# Editing a nanobody against Topoisomerase I damage affected protein 2

The target is Topoisomerase I damage affected protein 2 from Triparma.

Target sequence, possibly a single domain: MPPSSSAPDNSSCYNFPALIDFAESVIQDSIVNTLEGKEYDDKRVSTQTNSINSDISKQLSASCPNFKYLVSTLIVKTSEDKPANIVQSVGGTWTEGCDGVVDLTWESESMSCVVTVIGVLQ

Starting nanobody, numbered sequentially along the chain: QVQLVESGGGLVQAGGSLRLSCAASGRTSVIYLEGWFRQAPGKEREFVAAIQKRGDPTYYADSVKGRFTISRDNAKNTVYLQMNSLKPEDTAVYYCAAANIAVTSVSRERFYRYWGQGTQVTVSS

Predicted complex (target, then binder):
């Protein structure tokens, strides 16, 4: 069975901007596997964010071990009357063309999940 | 839940124009990305155009650039696909799709969660 997304080629593993399509697939799969079909629950979110962070970092490291990955997961409770209105930015000094960042925002009826992955070539 | 309903399909002569509409209902606040895909008989479904919710940036497949325009009317929760200079190769079932995620890989079907039933567009030579 082929993977749901193509594994990155060797050049992508030295150029984080070229890895973004793959990273978005990994992030979406992790969020869906952890959160899909579930209601927001104060008692679960700490474990859920930790699981998402661990799953993403493990999958990315296995496919492209030349980067250090920093993964941040934010889950916010939402409802129809109180939709998420989140503005997030990530800044820093890094090497253009090598290092990079990807954000993915996922929505459900009860929560918004924002995942940020920073890749720094090591 | 989000429901999508397409309209505006039909038969048109080559060189002609059609405008497709996609009306969204339900919990539309979860939608971040809306797009159009099409499937010709015996072929895989392919990306046509997309528009993102914030800032309304638009994206097009190379085969339709310059001929098709995607736009959105937020008051009506409706996305339009204006198709000009139609060719027989544009003959397909056109599907409206929407995603509850914000991604840059807008042409990838896997990111679209909600789908309409499709509307037939037939371009006669």
């Amino acid at each position: 069975m082929p993977p749901s997304s193509s594994a990155p080629d060797n050049s992508s593993c030295y150029n984080f901007p070229a890895l973004i399509d793959f990273a978005e697939s990994v992030i979406q799969d992790s969020i869906v596997n952890t959160l899909e079909g579930k209601e927001y629950d104060d008692k679960r979110v700490s474990t859920q964010t930790n699981s998402i962070n661990s799953d993403i970092s493990k999958q990315l490291s296995a496919s492209c071990p030349n980067f250090k990955y920093l993964v941040s997961t934010l889950i916010v409770k939402t409802s129809e009357d109180k939709p998420a209105n989140i503005v997030q930015s990530v800044g820093g000094t890094w090497t253009e063309g090598c290092d990079g960042v990807v954000d993915l925002t996922w929505e459900s009826e009860s929560m918004s999940c924002v995942v940020t992955v920073i890749g720094v070539l090591q | 839940q989000v429901q999508l309903v397409e309209s505006g399909g039909g038969l048109v002569q080559a060189g002609g124009s059609l405008r497709l509409s996609c009306a969204a209902s339900g919990r539309t606040s979860v939608i971040y990305l809306e797009g159009w895909f099409r499937q010709a008989p015996g072929k895989e479904r392919e990306f046509v155009a997309a528009i993102q919710k914030r800032g309304d940036p638009t994206y097009y497949a190379d085969s339709v650039k310059g001929r098709f325009t995607i736009s959105r009317d937020n008051a009506k929760n409706t996305v339009y696909l204006q198709m000009n200079s139609l060719k027989p190769e544009d003959t397909a079932v056109y599907y409206c799709a929407a995603a509850n995620i914000a991604v840059t890989s807008v042409s990838r079907e896997r990111f679209y969660r909600y789908w309409g039933q499709g509307t037939q567009v037939t371009v006669s030579s």

Nothing here is measured: every structure and outcome is a computed prediction.

## Trial 1: R to N at position 27, A to I at position 102, F to W at position 111

For the binder carrying these edits, predicted association is strongly disfavored relative to the starting design, which remains the baseline. Originally, R27 in CDR1 forms a salt bridge with target E109. In CDR3, A102 pairs its backbone with target T105, and F111 rests against target E24, S25 and Q28. The variant has no reliable placement, leaving the cause open.

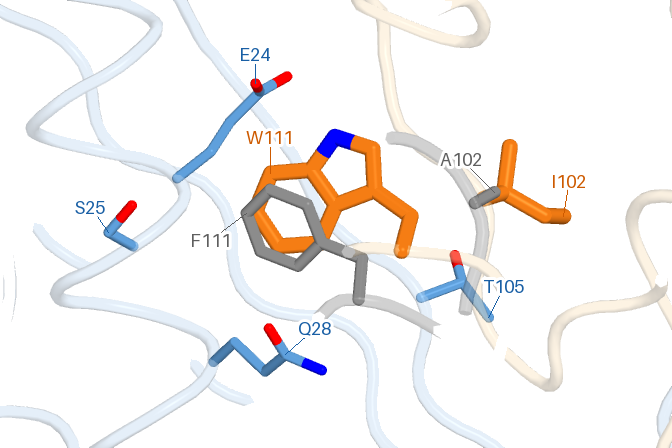
F to W at 111 and A to I at 102 with target E24, S25, Q28 and T105; old side chains are gray, new ones orange and target residues blue. These views use one predicted model apiece and draw its polar contacts as dashes; the text follows the consensus of the predictions, so the two can differ.

## Trial 2: Y to D at position 32, N to Y at position 100, F to Y at position 111

Computed affinity falls far below the baseline, and the edits are dropped. Binder Y32 in CDR1 and N100 in CDR3 normally hydrogen-bond to target E107. An aspartate near that glutamate could be repelled, but the model cannot place this variant convincingly.

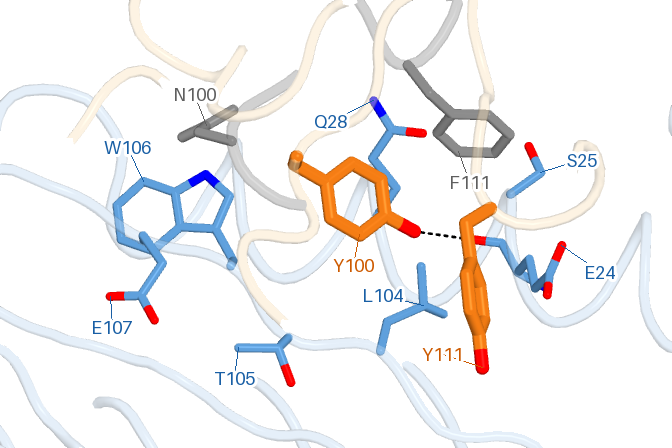
N to Y at 100 and F to Y at 111, with target E24, Q28 and E107.

## Trial 3: A to Y at position 102, V to G at position 103

Grafting this CDR3 pair onto the baseline improves its predicted grip, and both edits carry forward. Binder Y102 keeps the backbone pairing with target T105, lies against it and hydrogen-bonds to target E107. G103 gives up valine's packing against target E24 and L104. The binder shifts, and its S29 gains a hydrogen bond to target E109. Tyrosine's reach, glycine's flexibility or both may help.

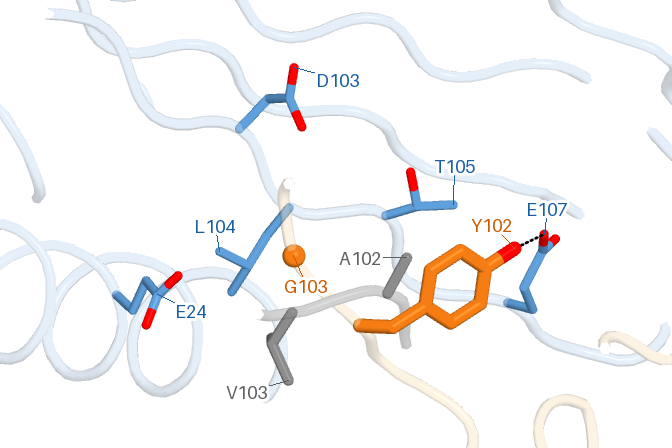
A to Y at 102 and V to G at 103, with target E24, L104, T105 and E107.

## Trial 4: Y to H at position 32, R to I at position 54, Y to S at position 102

With these edits, the binder is expected to bind much less readily, so the baseline stands. In a shifted pose, H32 lacks tyrosine's hydrogen bonds to the target backbone at S108 and E109. I54 in CDR2 trades a salt bridge with target E107 for contact with target N85, and S102 retains only its backbone pairing. The combined loss of polar contacts may explain the drop.

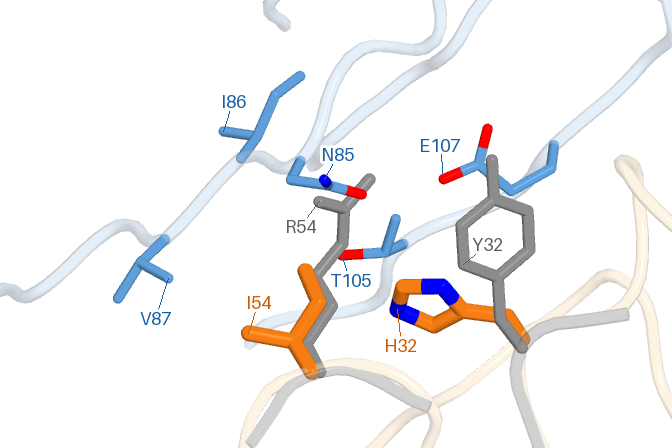
R to I at 54 and Y to H at 32 with target N85, T105 and E107, the old binder overlaid on the new pose.

## Trial 5: I to T at position 101, T to N at position 104, Y to S at position 112

Predicted binding moves sharply downward, and the baseline is kept. Within CDR3, I101 had nestled against target Q28, L104 and W106, T104 had paired its backbone with target D103, and Y112 had no steady partner. Small, polar threonine may suit the largely hydrophobic patch poorly, though no dependable pose emerges to check this.

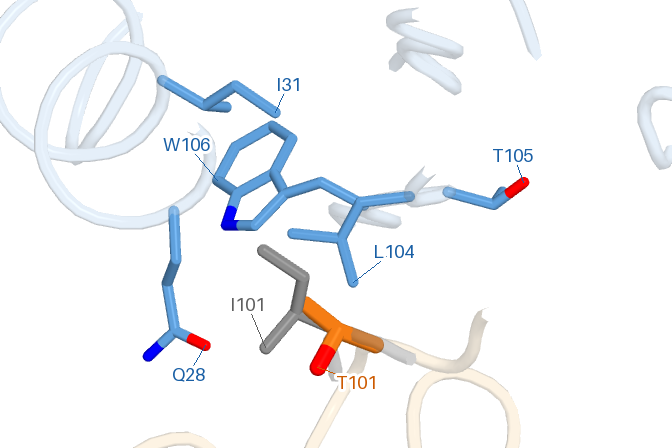
I to T at 101, with target Q28, L104 and W106.

## Trial 6: Y to H at position 32, I to M at position 101, Y to N at position 102

These substitutions reduce modelled affinity and are set aside. Binder M101 reaches the same patch as isoleucine, and N102 hydrogen-bonds to target T105. However, the pose shifts and the hydrogen bonds from both tyrosine side chains disappear, as does binder R54's salt bridge with target E107. Weaker anchoring there is a possible cause.

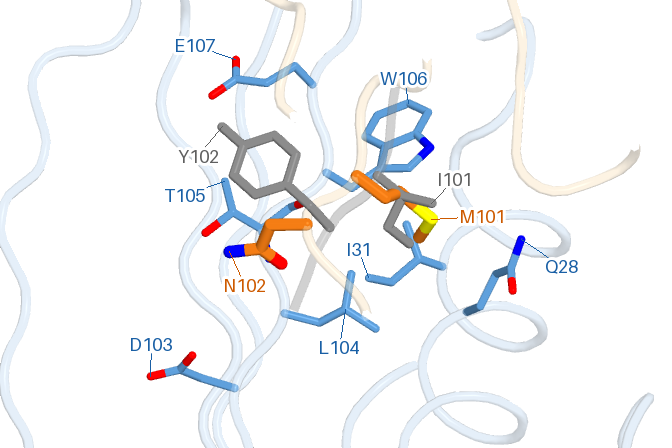
I to M at 101 and Y to N at 102, with target L104, T105, W106 and E107.

## Trial 7: G to T at position 103, R to S at position 108, E to N at position 109

For the binder carrying these CDR3 edits, predicted association is heavily disfavored, and the baseline holds. Serine removes R108's salt bridges to D21 and E24 on the target's acidic helix, which may have steadied the loop. The binder adopts a different pose, with T103 hydrogen-bonding to target E107's backbone and S108 to target E109. Binder position 109 has no lasting contact before or after.

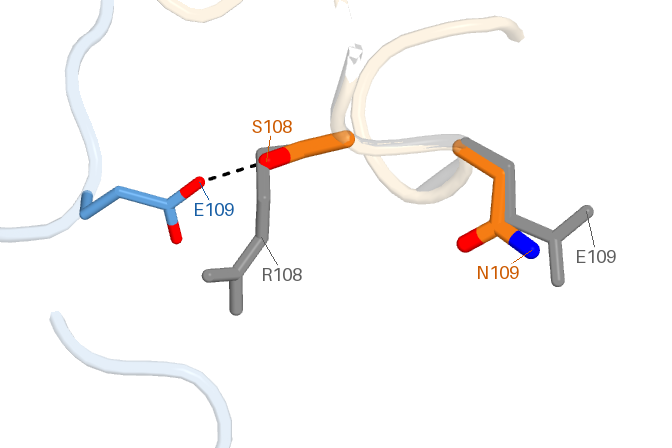
R to S at 108 and E to N at 109 with target E109, the old binder overlaid on the new pose.

## Trial 8: Y to L at position 32, P to S at position 57, I to L at position 101

In silico, this variant's affinity improves, making it the new baseline. Binder L32 gives up tyrosine's hydrogen bonds and sits against target T105 and E107. L101 keeps isoleucine's partners, while position 57 in CDR2 still makes no steady contact. As the pose shifts, binder R27 and V30 regain packing against target E109 and S108, respectively. The leucines may fit more snugly, but neither is tested alone.

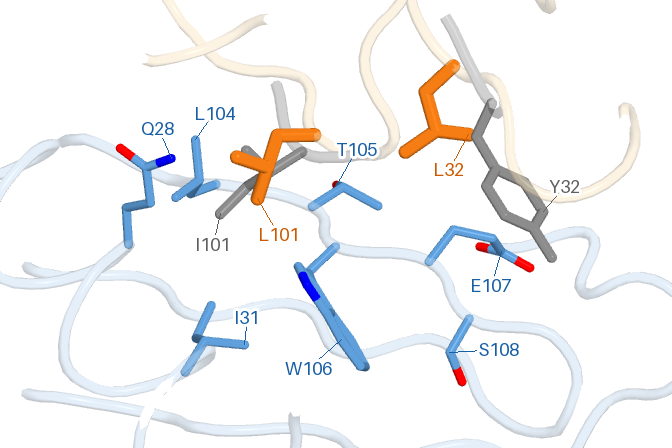
I to L at 101 and Y to L at 32, with target Q28, L104, T105, W106 and E107.

## Trial 9: L to Y at position 101, T to I at position 104

Grafting these edits onto the baseline loosens its predicted grip, so neither is kept. Binder Y101 retains leucine's partners and adds a hydrogen bond to target W106. I104, like threonine, touches target I20 and bonds to target E24 through its backbone. The contacts do not explain the decline.

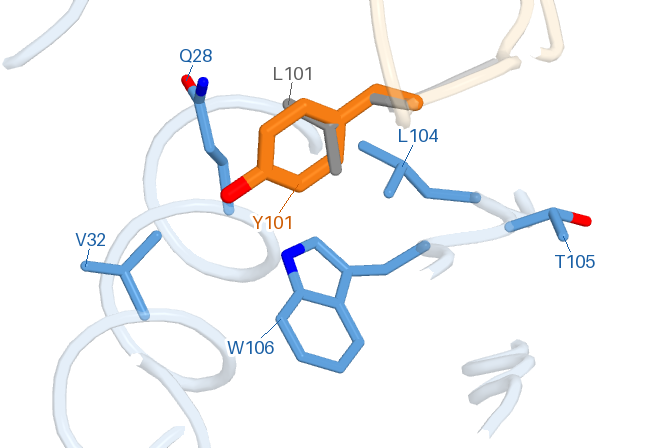
L to Y at 101, with target Q28, L104 and W106.

## Trial 10: S to Y at position 29, R to K at position 54, R to K at position 113

The binder is now expected to bind more readily, and all three edits join the baseline. In CDR1, S29 only grazed target E107, whereas Y29 spreads across target S79, E80 and E109 and hydrogen-bonds to the last one's backbone. K54 loses the salt bridge to target E107, while K113 in CDR3 preserves the one to target E36. The ring's broad contact is a plausible, though unisolated, source of the gain.

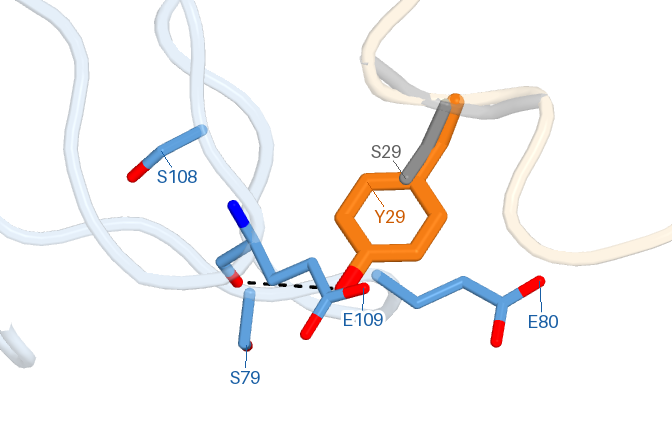
S to Y at 29, with target S79, E80 and E109.

## Trial 11: Y to F at position 29, L to K at position 101, R to H at position 110

The direction of predicted binding is steeply downward, leaving the baseline in place. In a shifted pose, F29 loses steady contact, and charged K101 leaves the hydrophobic patch for target T105. In CDR3, R110 had hydrogen-bonded to target S25 and Q28 and formed a salt bridge with target D29. Shorter, mostly neutral histidine does none of this. Any of these losses could contribute.

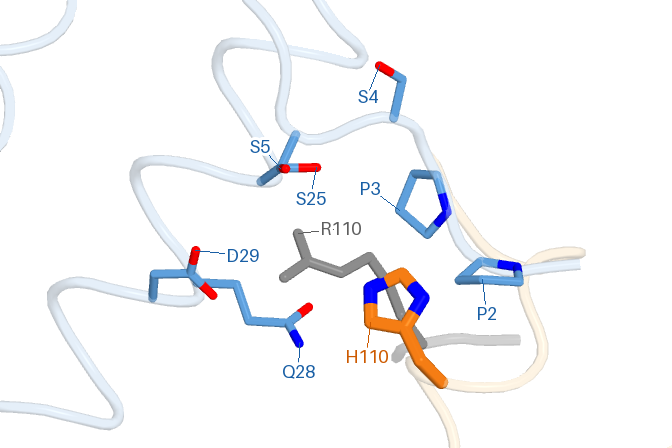
R to H at 110, with target S25, Q28 and D29.

## Trial 12: Y to V at position 102, R to G at position 108

These substitutions lower computed affinity and are discarded. Binder V102 preserves the backbone pairing with target T105, by now tyrosine's only steady contact. G108 loses arginine's hydrogen bonds to target D21 and S25, and binder R110 also lets go of that serine. A weaker hold on the helix seems the likelier cause.

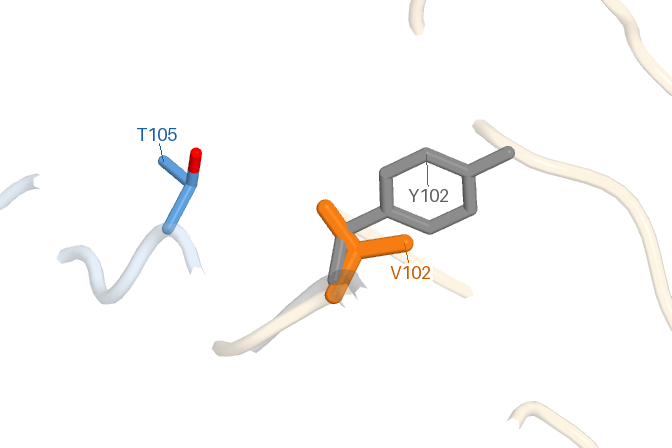
Y to V at 102, with target T105.

## Trial 13: Y to L at position 29, S to A at position 105

For the binder carrying this pair, modelled association is less favorable, and the baseline stays. L29 touches only target E80 and loses tyrosine's hydrogen bond. In CDR3, A105 keeps a backbone bond to target E24 but lacks serine's side-chain bonds to target D21 and E24. Both edits remove a hydroxyl, which likely matters on this acidic surface.

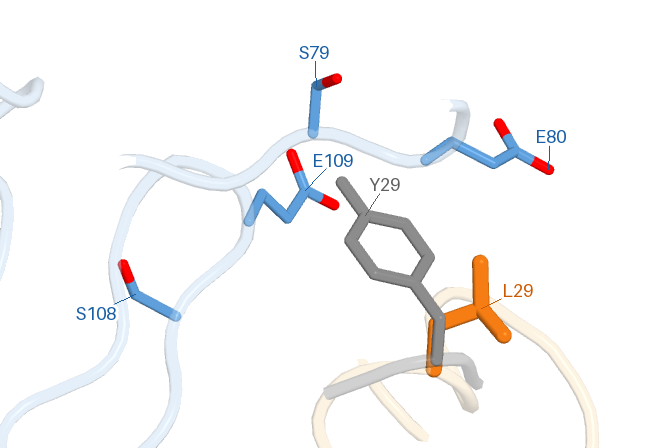
Y to L at 29, with target S79, E80 and E109.

## Trial 14: V to I at position 30, Y to R at position 102

In silico, this variant's affinity is about on par with the baseline, which is retained. Binder I30 meets target S108 and E109 just as valine does, and R102 maintains the backbone pairing with target T105. Accommodating so different a side chain suggests that position 102 now works mainly through its backbone.

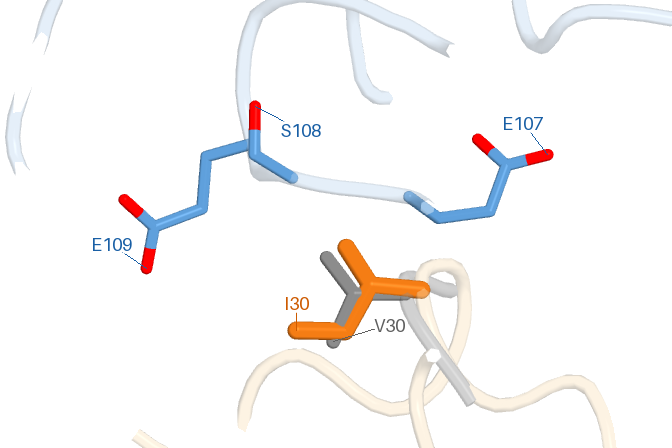
V to I at 30, with target S108 and E109.

## Trial 15: L to A at position 101, S to Q at position 105

Grafting these edits onto the baseline weakens its predicted grip, and they are left behind. Binder A101 touches target W106 but no longer reaches Q28 or L104. Q105 leans on target E24 without serine's side-chain hydrogen bonds, and binder R108 loses target D21. Alanine is probably too small for its site, and glutamine may be too long.

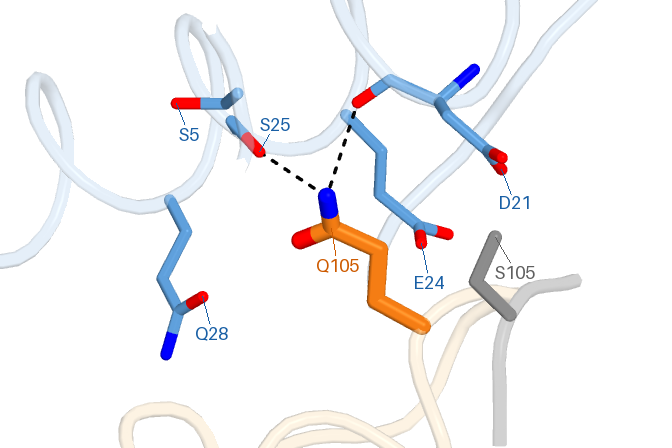
S to Q at 105, with target D21 and E24.

## Trial 16: L to G at position 101, Y to N at position 102

With this pair, the binder is expected to bind far less readily, so the baseline is unchanged. G101 merely brushes target T105 and W106, and binder R110 loses a hydrogen bond to target Q28. Since N102 keeps its backbone pairing, the vacated hydrophobic patch is the more likely explanation.

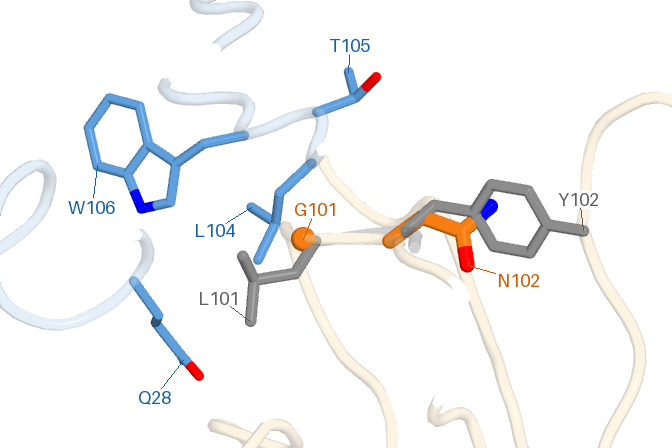
L to G at 101 and Y to N at 102, with target Q28, L104, T105 and W106.

## Trial 17: Y to H at position 102, R to V at position 110

Predicted binding takes a large step downward, and neither edit is adopted. Binder H102 still pairs with target T105. V110 scarcely reaches target Q28, giving up arginine's hydrogen bonds and its salt bridge to target D29. Losing that long, charged side chain probably accounts for much of the drop.

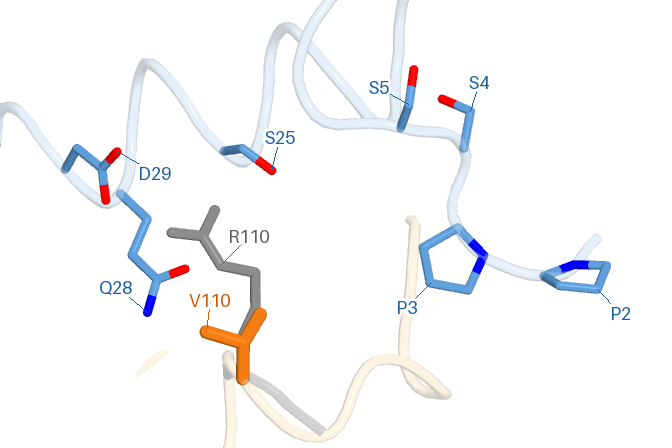
R to V at 110, with target S25, Q28 and D29.

## The resulting design

The best design combines the edits from trials 3, 8 and 10. It is predicted to bind far better than the start, with a confidently modelled interface.

Final sequence: QVQLVESGGGLVQAGGSLRLSCAASGRTYVILLEGWFRQAPGKEREFVAAIQKKGDSTYYADSVKGRFTISRDNAKNTVYLQMNSLKPEDTAVYYCAAANLYGTSVSRERFYKYWGQGTQVTVSS

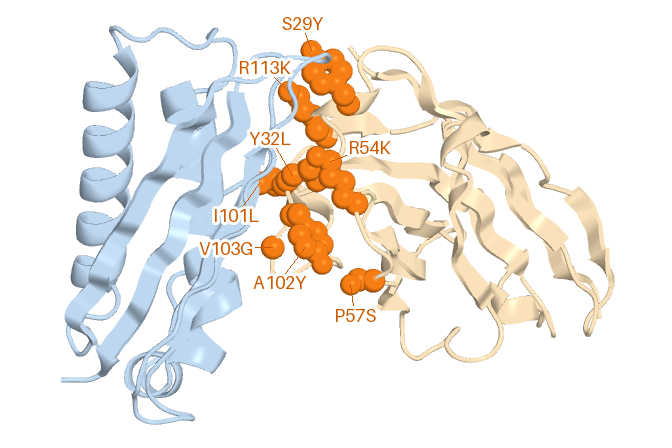
The final complex, target pale blue and binder pale orange, with side chains that differ from the start as orange spheres.

## What this target wants

The predictions favor a CDR3 that grips both a strand and a helix of the target. Along the strand, binder N100 and Y102 pair their backbones with target E107 and T105, and position 102 also appears to accept arginine. Position 101 favors a medium aliphatic side chain, such as leucine, against target Q28, L104 and W106. Glycine at binder position 103 accompanies the gains.

The acidic helix favors hydrogen-bond donors and positive charge: binder S105 for target D21 and E24, R108 for target D21 and S25, and R110 for target S25, Q28 and D29. Binder F111 adds packing there, while lysine or arginine at 113 pairs with target E36.

In CDR1, the favored design has R27 opposite target E109, Y29 across the nearby loops, and aliphatic residues at 30 and 32.

The predictions argue against tiny or charged residues at binder position 101, replacing the arginines at 108 and 110, or removing the hydroxyls at 29 and 105. Because every trial combines edits, these preferences remain inferences.